Designing an antibody Fv against a DUF465 domain-containing protein

The target is a DUF465 domain-containing protein from Eubacteriales: MCEMTDLERLAAYDRMYADLLREREQVLSNMERLRAAGKNRGVTYQQLLAQKLTVQNLIGRFEIYGIRET

The starting Fv, numbered sequentially along each chain: VH: EVQLVQSGAEVKKPGSSVKVSCKASGGTFKNYAISWVRQAPGQGLEWMGGILPIIGRTNYAQKFQGRVTITADESTSTAYMELSSLRSEDTAVYYCARAPIFYTKPNSNDFSWGQGTLVTVSS VL: NFMLTQPHSVSESPGKTVTISCTRSSGNILRDDVYWYQQRPGSAPTTVIYRDGNRPSGVPDRFSGSIDSSSNSASLTISGLKTEDEADYYCQSANIARLIGVFGGGTKLTVL

Every structure and outcome here is a computer prediction of binding, not a measurement.

1. The starting Fv is our reference, and its light-chain R98 forms a salt bridge with target E63 while lying near the like-charged target R68. What does R98K do? Result: Predicted affinity decreases, and the design has no reliable pose. Lysine keeps the charge, so the loss suggests that arginine's reach or its flat, hydrogen-bonding head matters here.

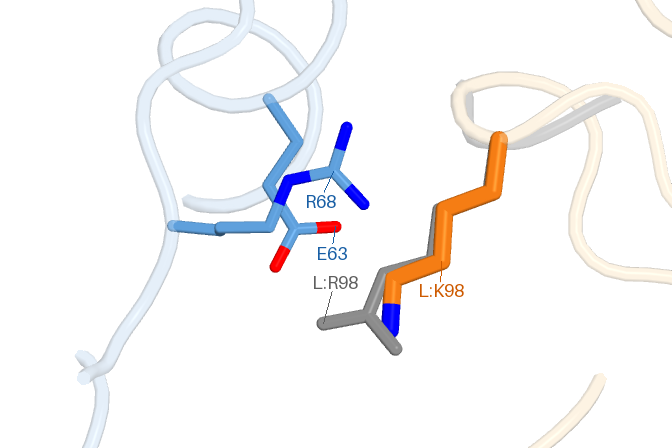
Light-chain R98K beside target E63 and R68, with the old side chain gray, the new one orange and the target's residues blue. Dashes in these pictures mark polar contacts in a single prediction; a bond that most other predictions lack is treated as absent in the text.

2. Light-chain R31 pairs with target E25, rests against target L28 and sits close to the positive target R24. How does R31S fare? Result: The modelled interaction gets weaker. The pose is uncertain, but serine is probably too short to replace the contacts with E25 and L28, whatever repulsion it relieves.

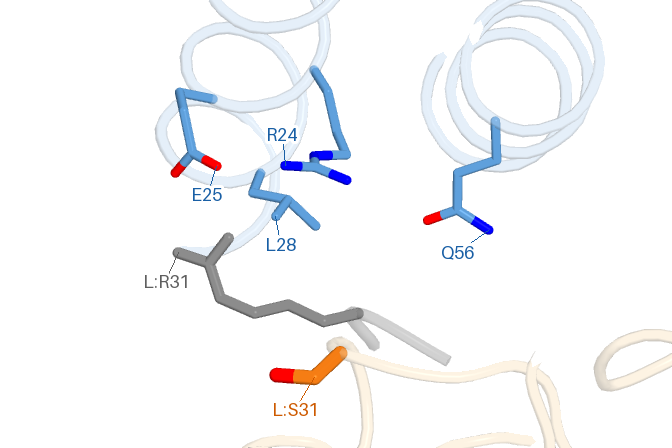
Light-chain R31S, overlaid on the reference pose, with target R24, E25, L28 and Q56.

3. Heavy-chain L52, in CDR-H2, leans on target I64. What happens with the larger, aromatic side chain of L52Y? Result: Predicted affinity is about the same, so the reference stays. Tyrosine still meets I64, heavy-chain I55 loses its contact there, and light-chain S69 gains a hydrogen bond to target E32. The gain and loss may cancel.

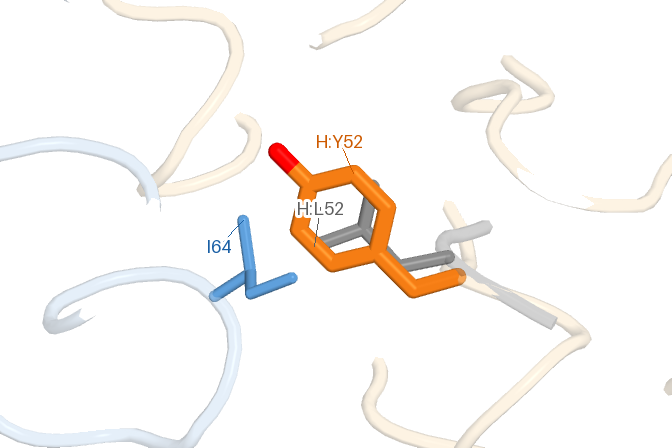
Heavy-chain L52Y beside target I64.

4. Heavy-chain I55 touches target I64 and Y65, light-chain N95 only grazes target E63, and light-chain I96 makes no lasting contact. What comes of combining heavy-chain I55V with light-chain N95S and I96V? Result: This design is a better predicted binder and becomes the reference. V55 keeps both hydrophobic contacts, while neither new light-chain residue steadily engages the target. Heavy-chain F102 leaves target I64, and light-chain R98 is no longer close to target R68. Less repulsion could contribute, but no single change can take the credit.

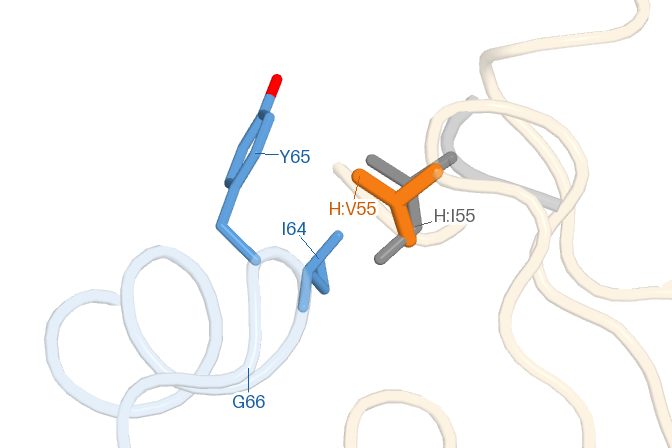
Heavy-chain I55V with target I64, Y65 and G66.

5. In CDR-H3, heavy-chain I101 lies against target I64 and heavy-chain Y103 against target N57, while light-chain D52, in CDR-L2, forms a salt bridge with target K52. What follows from heavy-chain I101R and Y103L plus light-chain D52Y? Result: Predicted affinity falls sharply, and no dependable pose emerges. Placing a charge against hydrophobic I64, removing a ring and giving up a salt bridge are all plausible costs that this design cannot separate.

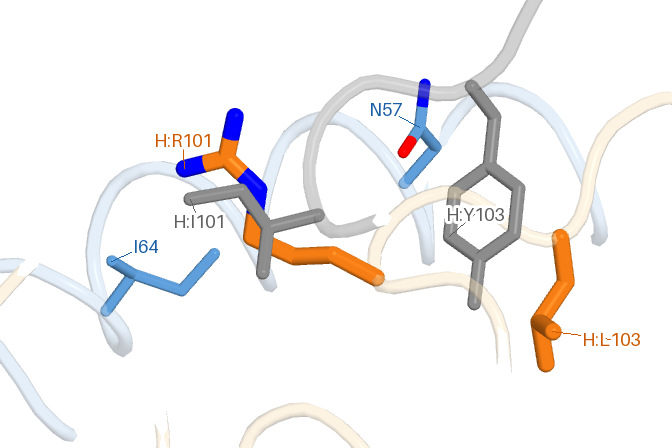
Heavy-chain I101R and Y103L with target N57 and I64.

6. Heavy-chain V55 contacts target I64 and Y65. Heavy-chain R57 hydrogen-bonds to the target backbone at E63 and I64, touches target G66 and lies near target R68. Light-chain D52 pairs with target K52. How do heavy-chain V55A and R57W fare together with light-chain D52Y? Result: The design is a far poorer predicted binder and cannot be placed with confidence. Losing the backbone hydrogen bonds, the salt bridge or some hydrophobic surface could each play a part.

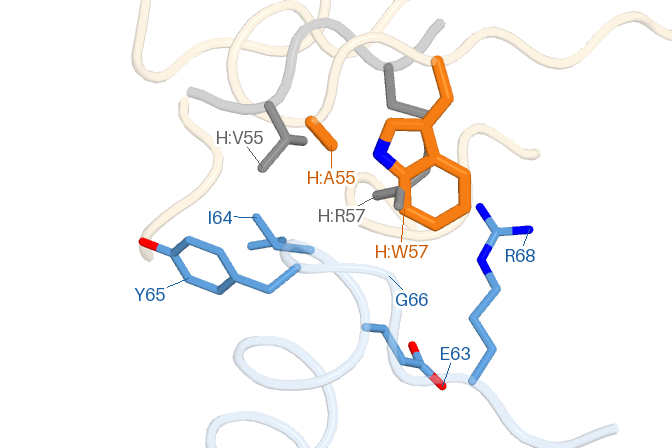
Heavy-chain R57W and V55A with target E63, I64, Y65, G66 and R68.

7. Heavy-chain I101 sits against target I64. Does moving its side-chain branch, through I101L, matter? Result: Predicted affinity holds about level, and the reference keeps isoleucine. Leucine makes the same contact, suggesting that either aliphatic shape suits this hydrophobic spot.

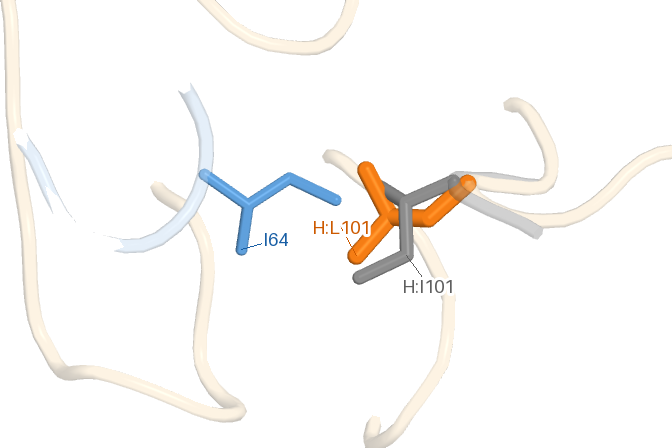
Heavy-chain I101L beside target I64.

8. Heavy-chain R57 bonds to the target backbone at E63 and I64, beside target G66 and R68. What does R57Y do on its own? Result: Predicted affinity decreases. Tyrosine settles against target R68, and heavy-chain F102 regains target I64, but the backbone hydrogen bonds are gone. They seem to be worth more than the new packing and the relief from like charges.

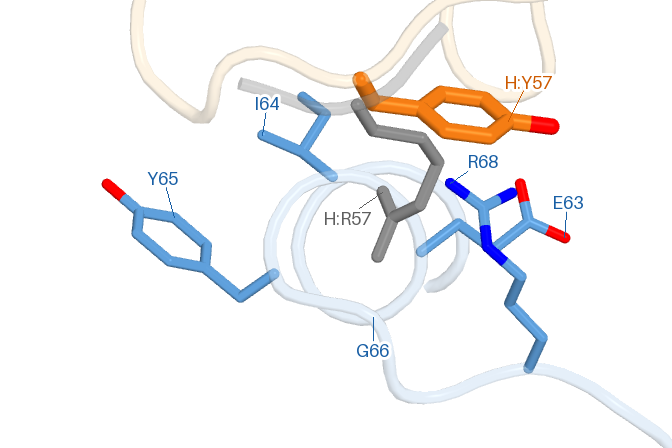
Heavy-chain R57Y with target E63, I64, Y65, G66 and R68.

9. Light-chain R31 has its salt bridge to target E25 and lies alongside target L28 and R24. What if the change is R31Y? Result: The modelled interaction is essentially unchanged, and the reference stands. Tyrosine contacts all three target residues and hydrogen-bonds to E25. Set beside R31S, this suggests that a large side chain with a hydrogen-bond donor can stand in for the charge.

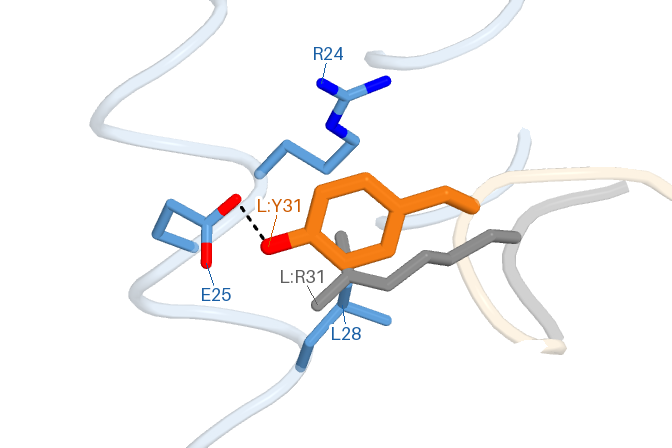
Light-chain R31Y with target R24, E25 and L28.

10. Heavy-chain F102 rests on target R61. What does the added hydroxyl of F102Y bring? Result: Predicted affinity stays much the same, so phenylalanine remains. Tyrosine also rests on R61 and adds no contact, so the shared ring probably does the work.

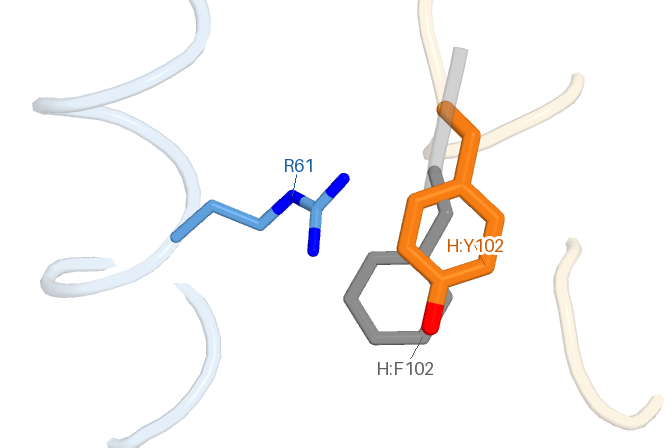
Heavy-chain F102Y beside target R61.

11. Heavy-chain F111, in CDR-H3, has no persistent contact with the target. What is the effect of F111P? Result: Predicted affinity rises, and this design becomes the reference. Proline has no steady target contact either, yet the pose shifts. Heavy-chain R57 picks up target Y65 but loses its bond to the target E63 backbone, and heavy-chain F102 gains target N57 and G60. Heavy-chain I101 parts from target I64, and light-chain L30 from target M31. Proline may constrain the loop favorably, though the contacts alone do not explain the gain.

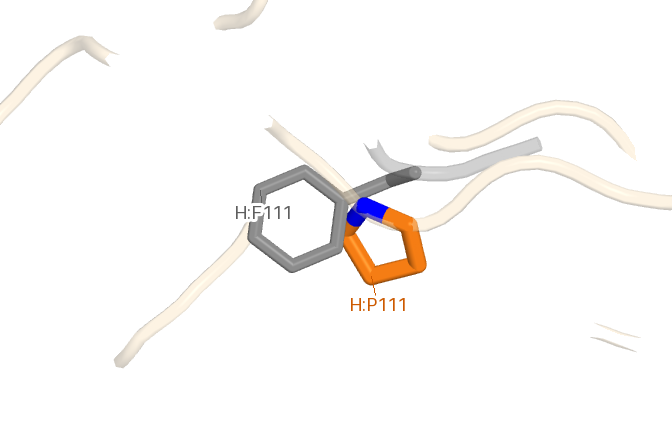
Heavy-chain F111P, with the earlier binder overlaid on the new pose and no target residue near enough to draw.

12. In this pose, light-chain R31 hydrogen-bonds to target Y17 and forms salt bridges with target E63 and E69. Light-chain D33 pairs with target R24, and light-chain R51 brushes target K52, L53 and Q56. What do R31N, D33S and R51H do together? Result: The modelled interaction gets weaker. Only glancing contacts remain at these positions: N31 with target R24, S33 with target Q56, and H51 with target K52 and Q56. Light-chain L30 also loses a backbone hydrogen bond to target R24. The missing salt bridges are a likely cause, though no one change is isolated.

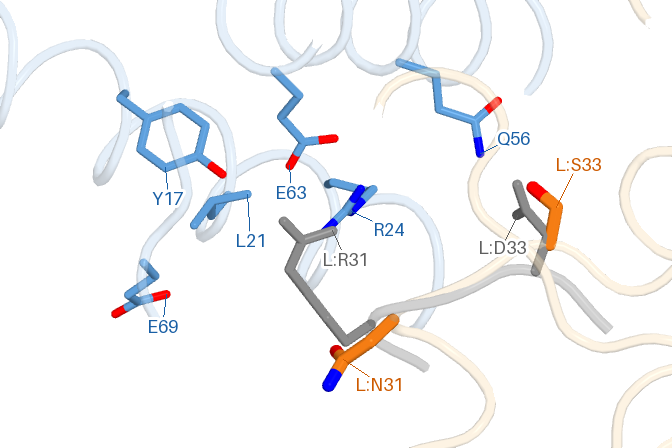
Light-chain R31N and D33S with target Y17, L21, R24, Q56, E63 and E69.

13. Light-chain D33, in CDR-L1, forms a salt bridge with target R24. What happens when D33E lengthens it by one carbon? Result: Predicted affinity increases, making this the reference. The pose shifts again, and E33 now lies against target L53 and hydrogen-bonds to target Q56. Heavy-chain R57, heavy-chain I101 and light-chain L30 recover the contacts lost in design 11, while those gained there disappear. The extra reach probably favors this arrangement, so even a conservative change can move a whole modelled interface.

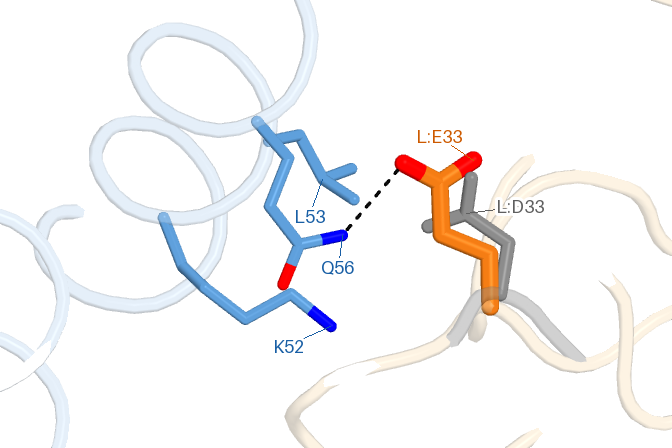
Light-chain D33E, with the earlier binder overlaid on the new pose, beside target K52, L53 and Q56.

14. Heavy-chain V55 touches target I64 and Y65. How does a small polar side chain, V55S, fare? Result: Predicted affinity barely moves, and the reference keeps valine. Serine retains Y65 and hydrogen-bonds to the I64 backbone. Heavy-chain R57 gains target Y65 and G66 but loses its bond to the target E63 backbone, and light-chain A97 loses target I64. The new contacts apparently offset the lost ones.

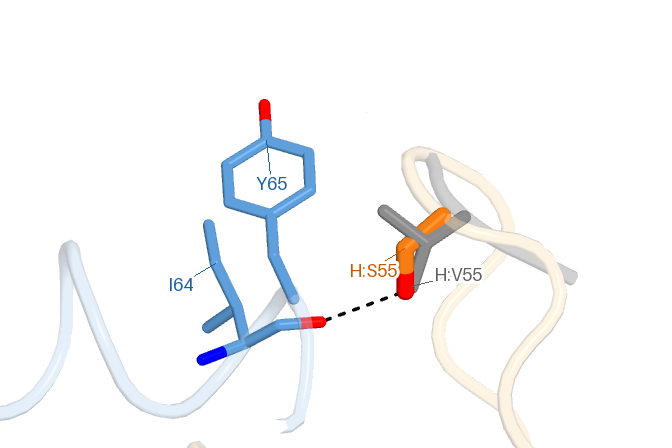
Heavy-chain V55S with target I64 and Y65.

15. Heavy-chain V55 meets target I64 and Y65. Light-chain L30 nestles against target L28 and M31, with a backbone hydrogen bond to target K52, and light-chain D52 touches target L49 while pairing with that same lysine. What comes of heavy-chain V55F with light-chain L30I and D52W? Result: The modelled interaction gets much weaker, with no trustworthy pose. Crowding by the new rings or altered packing at light-chain position 30 may contribute. As in designs 5 and 6, light-chain D52 is replaced, which implicates its salt bridge, although it is never changed alone.

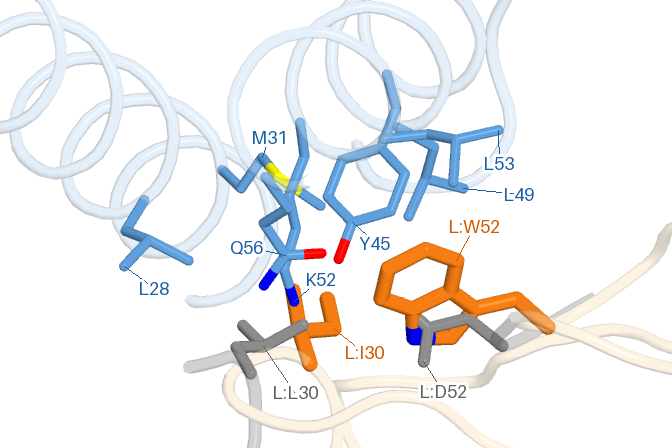
Light-chain L30I and D52W with target L28, M31, Y45, L49, K52, L53 and Q56.

Design 13 is the best overall, carrying heavy-chain I55V and F111P with light-chain D33E, N95S and I96V. It is a far better predicted binder than the start, and its interface is modelled with moderate confidence.

Its sequence: VH: EVQLVQSGAEVKKPGSSVKVSCKASGGTFKNYAISWVRQAPGQGLEWMGGILPIVGRTNYAQKFQGRVTITADESTSTAYMELSSLRSEDTAVYYCARAPIFYTKPNSNDPSWGQGTLVTVSS VL: NFMLTQPHSVSESPGKTVTISCTRSSGNILRDEVYWYQQRPGSAPTTVIYRDGNRPSGVPDRFSGSIDSSSNSASLTISGLKTEDEADYYCQSASVARLIGVFGGGTKLTVL

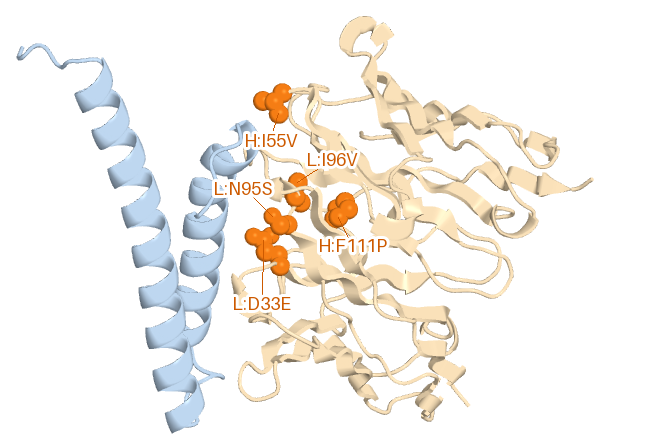
The final complex, with the target pale blue, the binder pale orange and side chains that differ from the start as orange spheres.

So what does this target want? Around target I64 and Y65, the predictions favor hydrophobic side chains at heavy-chain 52 and 101 and a compact one, valine or serine, at heavy-chain 55. They favor arginine at heavy-chain 57 to bond with the target backbone, and accept phenylalanine or tyrosine at heavy-chain 102 against target R61. Proline at heavy-chain 111 appears to help indirectly.

On the light-chain side, they favor R98 for target E63, E33 for target L53 and Q56, and a large hydrogen-bond donor at position 31 for target E25 and L28. With less direct evidence, they support keeping D52 for target K52 and L30 for target L28 and M31. They argue against lysine at light-chain 98, short side chains at light-chain 31, aromatic rings at heavy-chain 57, and combinations that trade light-chain D52 for a bulky ring.